Scientist: The target is a bacterial zinc finger CHC2-type domain-containing protein: MPDTWVTDLTHFLQDGRLHPALPGPAHRLVEHLGAIVAAVTSVEPDDPLGVRCRRRPGRKPCPGPVDGFIDPESHEICWFCVACGDNGFISNWENTLWDCRNAQSEPRH

The starting nanobody, numbered sequentially along its chain, is: QLQLVESGGGLVQAGGSMRLSCAASRNLTRWVTGWHRQAPGKQRELVAKINPFSADYADSVKGRFTISRDNTKNTVYLQMNSLKVEDTAVYYCAAAYYLTEKTYWGQGTQVTVSS

Folding the sequences together gives this model.
Amino acid sequence: MPDTWVTDLTHFLQDGRLHPALPGPAHRLVEHLGAIVAAVTSVEPDDPLGVRCRRRPGRKPCPGPVDGFIDPESHEICWFCVACGDNGFISNWENTLWDCRNAQSEPRH
Amino acid sequence: QLQLVESGGGLVQAGGSMRLSCAASRNLTRWVTGWHRQAPGKQRELVAKINPFSADYADSVKGRFTISRDNTKNTVYLQMNSLKVEDTAVYYCAAAYYLTEKTYWGQGTQVTVSS
């Protein structure tokens, strides 16, 4: 069965920035999750996220792209690899450094 | 901005089957879409919803109804099998997207199950 990850991004943050003492594995995980947040909050609904699965079964990269969406009721980001089924939920992503909704809202006229 | 148009409703005998369709005016790939129903004198209730990852069903329809989506046709389906008189209602297609913070609804289609 694929693993399901439940992640609260505030556990990686201090004063809105990455916690300065993150171990290497935690730092790599939060970079992946942050890329998912940035993609889901900035792409058009039918565009690919441009995020690749981070799993390496037997040290072979998983070929799958990651897809995801924001649940309109829970406000969590649900993400999943379309190939291997690695998946999770990201909470407390709003107004973090990865939240790209505001970059899209600036006037450009 | 988004238009949803239901079809497929009508009269059916108990134990029968019916398939509802909901055509959308735009791509709904990252949207949560679904079907709700409202029987006379009752509150509107969720029947089924589907997102890019999975589908969820009301307990009263599990095993009898199947929601599916064809994103290339911008269409959401509800296959209803083993219909009961209690399934009689107006069925509404719904679509929601977090960034708009708005639920879009179709006008509804009547489903009547006769005993």

All structures and outcomes here come from computation rather than measurement.

The first candidate is N51->L/F53->I, in the binder's CDR2. N51 rests on target F69, and F53 on C78, F80 and N87. What happens?

Colleague: Predicted affinity falls, and no reliable pose emerges. That patch may suit branched aliphatic side chains poorly, though either substitution could be responsible. The starting design remains the reference.

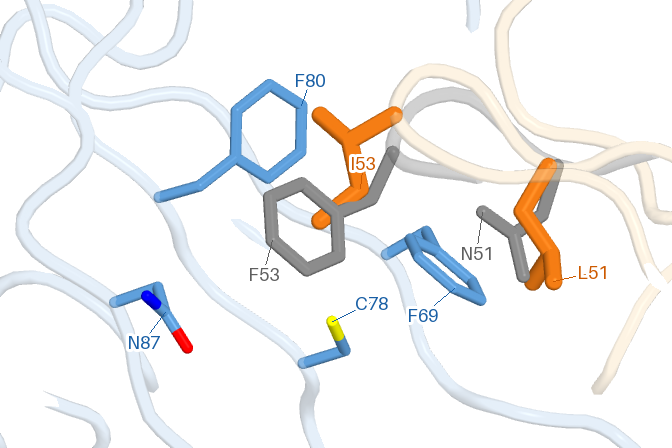
N51->L/F53->I is overlaid on the reference pose near target F69, C78, F80 and N87, with old side chains gray, new ones orange and target residues blue. Each close-up shows one of several predicted models, with close polar atoms joined by dashes; the text counts only contacts that most of the models share.

Scientist: What about F53->Q/Y98->S? In CDR3, Y98 lies against target I70, P72, H75 and W93 and hydrogen-bonds to E94 and R101.

Colleague: Computed binding goes down, with the binder's placement uncertain. Trading two aromatic rings for smaller polar groups probably sacrifices packing.

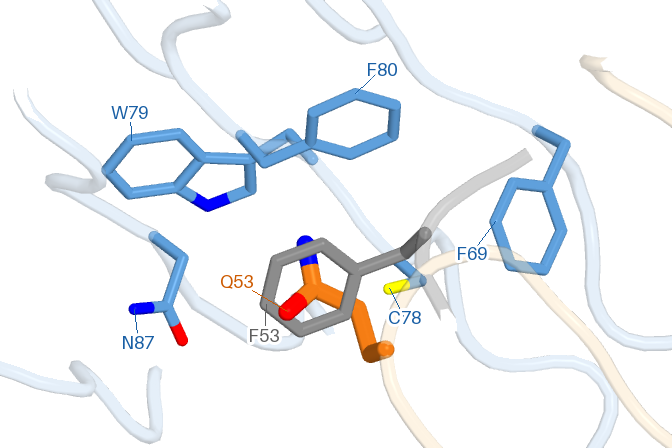
F53->Q is shown near target F69, C78, F80 and N87.

Scientist: Take N27->Y/Y97->F. N27 in CDR1 touches target D46, and Y97 in CDR3 touches P45.

Colleague: It is inferior by the score and has no dependable pose. Added bulk at 27 or the missing hydroxyl at 97 might be the cost.

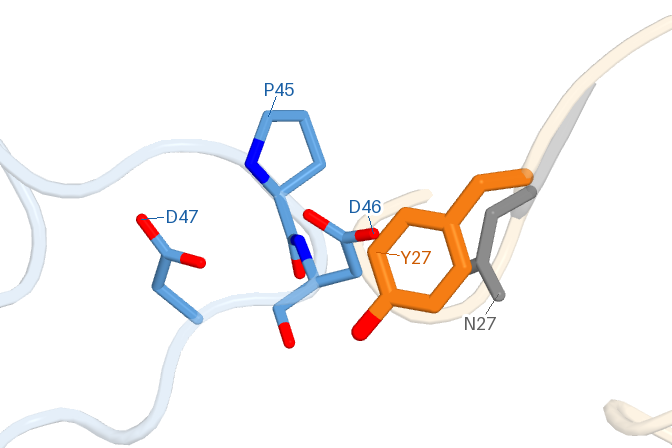
N27->Y is overlaid on the reference pose beside target P45, D46 and D47.

Scientist: And V32->Q/F53->M? V32 in CDR1 contacts target F69 and P72, while F53 covers the patch around F80.

Colleague: Predicted affinity rises, making this the reference. Q32 keeps the P72 contact and hydrogen-bonds to target E73. M53 retains the ring's partners and also reaches F69. The new polar bond and methionine's flexible fit could both contribute.

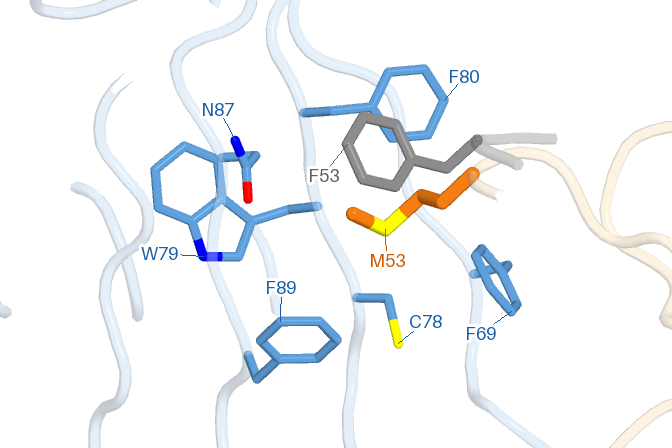
F53->M appears among target F69, C78, F80, N87 and F89.

Scientist: How does W31->I/A96->F fare? W31 in CDR1 has no consistent partner, and A96 in CDR3 touches target P72.

Colleague: The modelled interaction gets stronger, so both substitutions carry forward. I31 meets target P45, and F96 offers P72 a broader nonpolar surface. Binder R26 gains salt bridges to E44 and D46, and N27 a backbone hydrogen bond to D46. These gains seem to outweigh binder R30 losing its bond to G68, and M53 leaving C78 and N87.

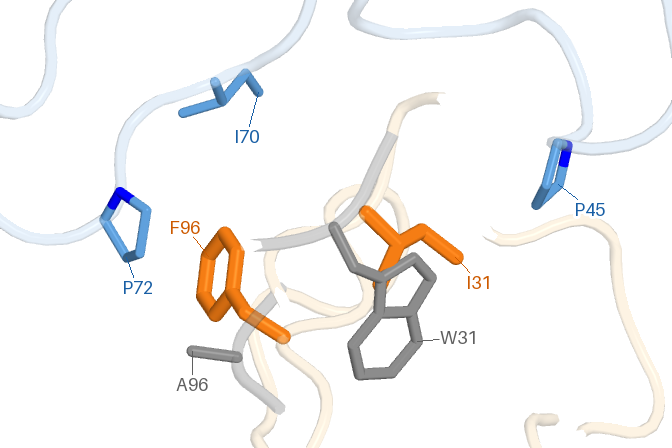
W31->I/A96->F is shown with target P45, I70 and P72.

Scientist: Consider R26->H/E101->Y. Besides its salt bridges, R26 in CDR1 touches target P45. Binder E101 in CDR3 pairs with target R101 but sits near the like-charged E94.

Colleague: Predicted affinity decreases sharply, leaving no trustworthy pose. Histidine is shorter than arginine and mostly neutral, so it probably cannot sustain those bridges. The tyrosine may share the blame.

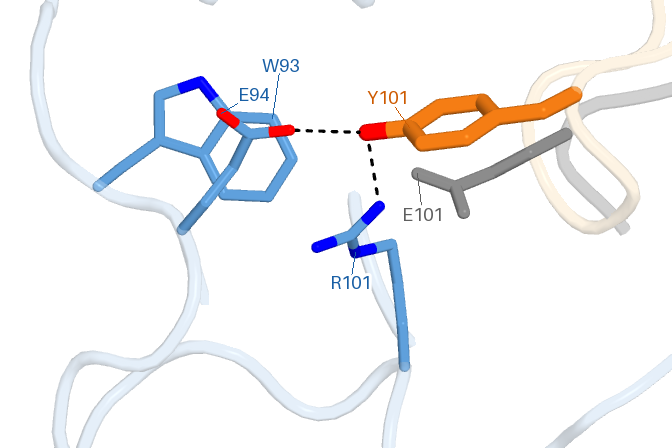
Binder E101->Y is drawn near target W93, E94 and R101.

Scientist: What of L99->M/E101->D? L99 in CDR3 nestles against target T41, S42 and E44, and E101 has that same ion pair.

Colleague: Computed binding goes down. M99 and D101 only graze target R101. Binder R30 regains its bond to G68, but R26 loses P45 and its D46 bridge, and N27 its backbone bond. Aspartate may be too short to pair well, and methionine may fit less snugly than leucine.

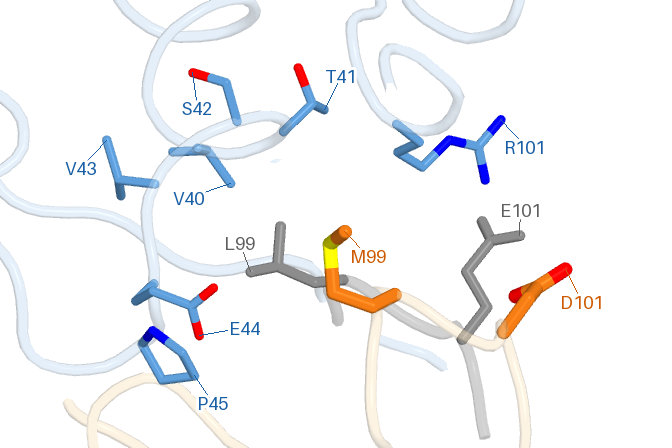
L99->M/E101->D appears with target T41, S42, E44 and R101.

Scientist: Suppose we take R26->H/N51->L, changing the arginine at target E44 and D46 and the asparagine on F69.

Colleague: That is far inferior by the score, and its pose is unresolved. Both substitutions appear in earlier losing pairs. Lost positive charge is a plausible cause, but neither is tested alone.

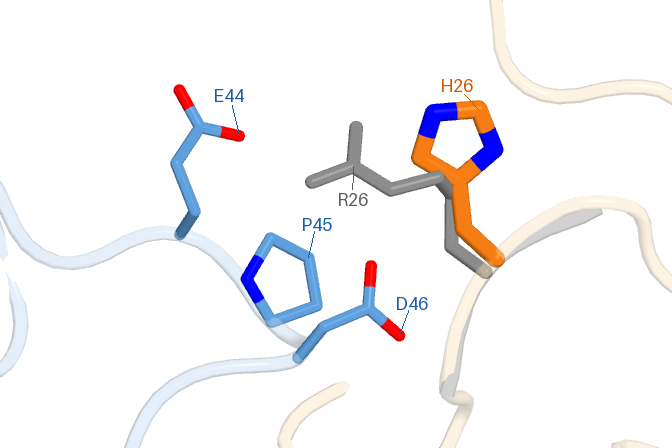
R26->H is overlaid on the reference pose by target E44, P45 and D46.

Scientist: How about R30->K/Y97->V? R30 in CDR1 hydrogen-bonds to the target backbone at E44, P45 and D47, lies along L49 and forms a salt bridge with D67. Y97 now bonds to E44 as well as touching P45.

Colleague: Predicted affinity falls steeply, with no clear placement. Lysine keeps the charge but probably cannot reproduce arginine's fan of hydrogen bonds, and valine lacks tyrosine's reach and hydroxyl.

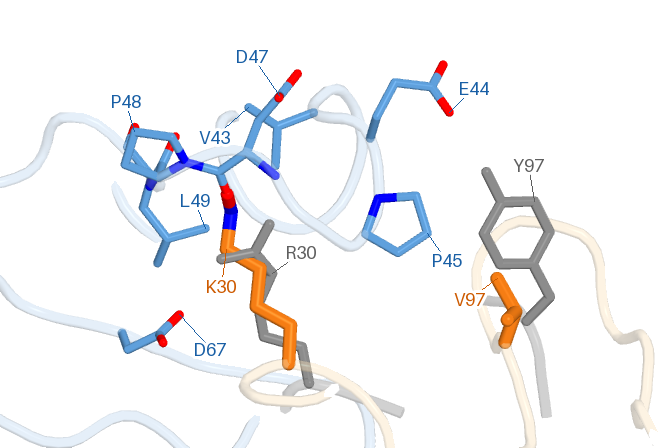
R30->K/Y97->V is shown near target E44, P45, D47 and D67.

Scientist: And R26->S/R30->Y, replacing both arginines that face target E44, D46 and D67?

Colleague: The modelled interaction gets much weaker. New contacts cannot be assigned, but neutral side chains cannot form salt bridges with this acidic surface, which likely matters.

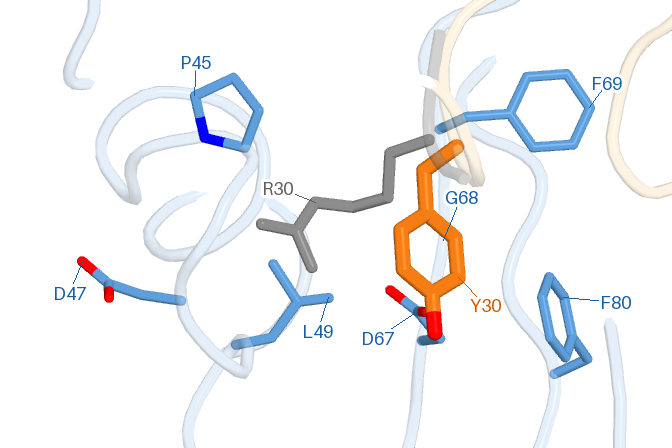
R30->Y is overlaid on the reference pose near target P45, D47, L49 and D67.

Scientist: What does R30->S/N51->D do? R30 holds the target backbone and D67, while N51 sits on F69.

Colleague: Computed binding goes down a long way, without a settled pose. Serine is presumably too short for arginine's network, and aspartate adds negative charge facing an already acidic target.

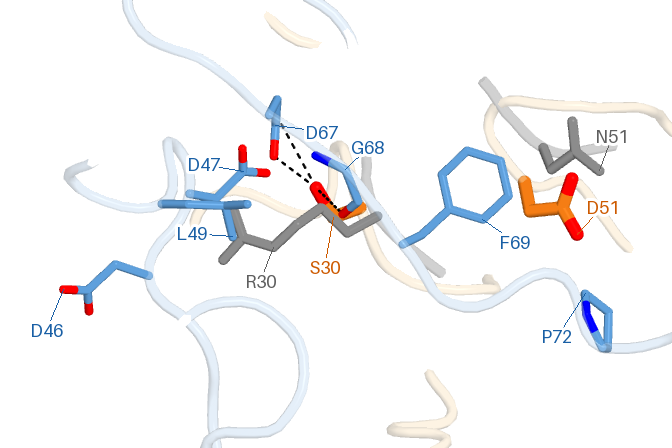
R30->S/N51->D is drawn with target D47, D67, G68 and F69.

Scientist: Then R26->N/E101->Y, at the binder residues paired with target E44 and D46, and with R101?

Colleague: There is a large decrease in predicted affinity, and the geometry is uncertain. As with histidine at 26 alongside this tyrosine, the likely cost is lost ion pairing in either loop or both.

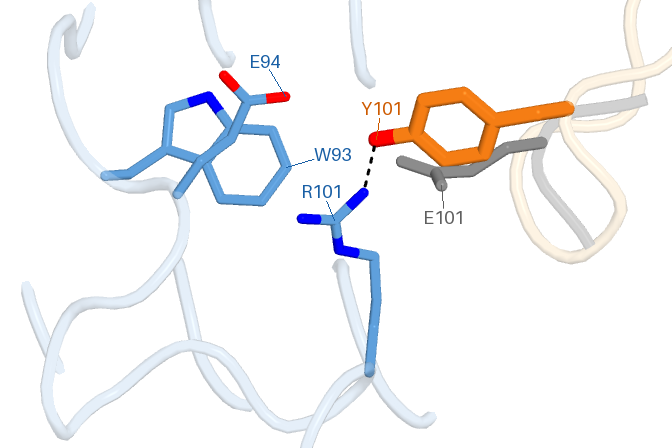
Binder E101->Y appears beside target W93, E94 and R101.

Scientist: Consider M53->F/L99->R. In the reference, M53 touches target F69, and L99 touches T41, S42 and E44.

Colleague: By the score it is far inferior, and no convincing pose results. Phenylalanine at 53 fits in the starting design, so suspicion leans toward the long, charged arginine in leucine's place, although the pair cannot prove that.

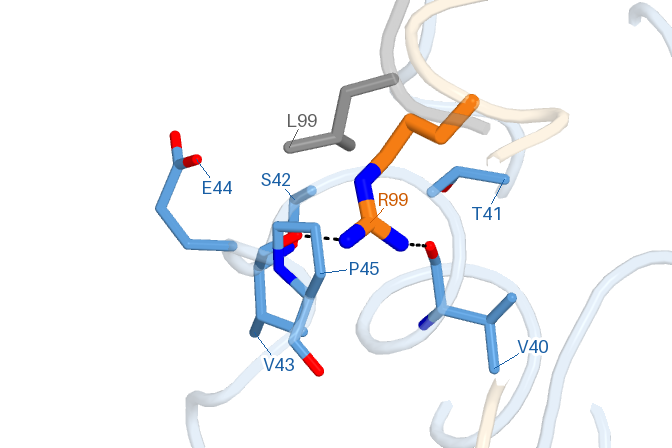
L99->R is shown along target V40 to P45.

Scientist: What about F96->H/E101->D? F96 leans on target P72, and E101 pairs with target R101.

Colleague: Predicted affinity falls. H96 still touches P72, but D101 has no lasting contact. CDR1 changes as in the other aspartate candidate: R30 regains G68, while R26 and N27 lose their bonds to D46. That repetition suggests a role for the shared substitution, though the more polar ring may also hurt.

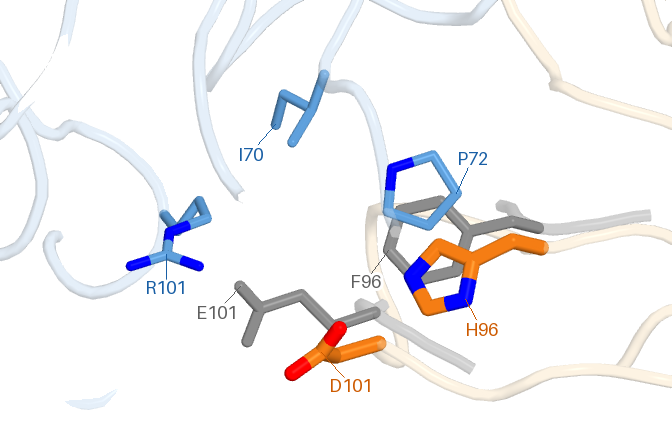
F96->H/E101->D is drawn near target I70, P72 and R101.

Scientist: And Q32->L/Y97->L? Q32 touches target P72 and bonds to E73, while Y97 touches P45 and bonds to E44.

Colleague: The modelled interaction becomes far weaker, and the binder cannot be placed reliably. Leucine side chains can supply neither hydrogen bond, so nonpolar bulk alone is probably insufficient at one or both sites.

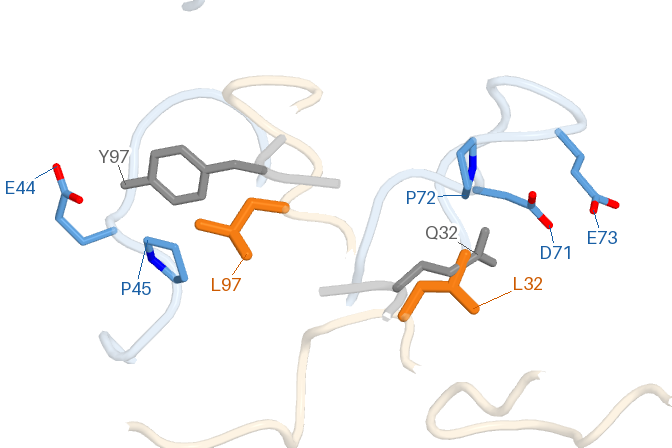
Q32->L/Y97->L appears with target E44, P45, P72 and E73.

Scientist: How does I31->Y/E101->G fare? I31 rests on target P45, and E101 pairs with target R101 close to E94.

Colleague: Computed binding goes up, and this becomes the reference. Y31 stays on P45, while G101 has no stable partner. Binder T29 gains contact with F80, and Q32 with F69. R26 settles against D46 but leaves E44 and P45, and N27 stops packing against D46. An aromatic ring may suit the proline, and glycine may relieve repulsion from E94. Either way, the salt bridge to target R101 appears dispensable.

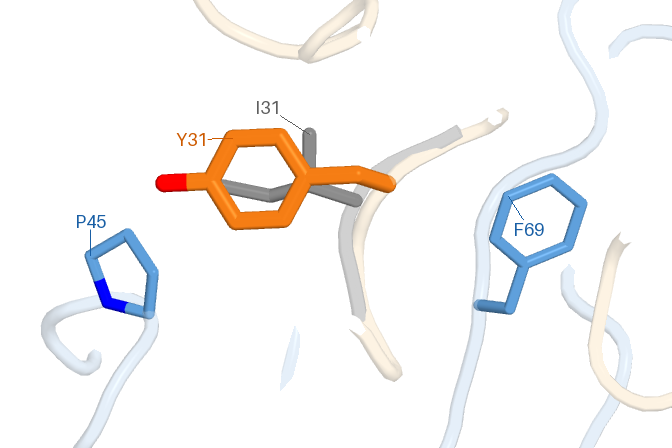
I31->Y is shown beside target P45 and F69.

Scientist: Which design ranks highest overall?

Colleague: The one carrying W31->Y/V32->Q/F53->M/A96->F/E101->G. Its predicted affinity is far above the start's, with a moderately confident interface: QLQLVESGGGLVQAGGSMRLSCAASRNLTRYQTGWHRQAPGKQRELVAKINPMSADYADSVKGRFTISRDNTKNTVYLQMNSLKVEDTAVYYCAAFYYLTGKTYWGQGTQVTVSS

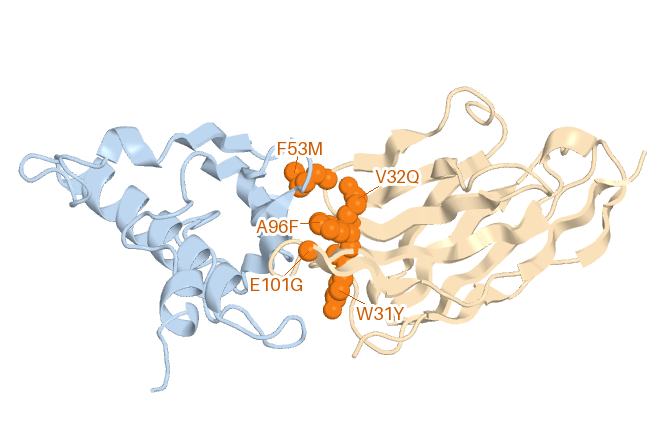
The whole complex shows the target in pale blue and the binder in pale orange, with side chains that differ from the start as orange spheres.

Scientist: So what does this target want from a binder?

Colleague: The predictions favor arginines at binder 26 and 30, facing target D46, D67 and the backbone around P45. They favor aromatic rings against the target's prolines: Y31 and Y97 on P45, and F96 and Y98 on P72, with Y98 also reaching H75, W93 and E94. Binder Q32, N51 and P52 cover target F69, and K49 pairs with E73. Flexible, nonpolar M53 suits target C78 and F89, L99 fits by T41 and I70, and binder 101 can do without a side chain.

They disfavor replacing either arginine, even with lysine at 30. Candidates also rank lower when they lose tyrosine at 97 or 98, replace N51 or L99, or put aspartate or tyrosine at 101. Since every substitution comes with a partner, each single-position preference remains an inference.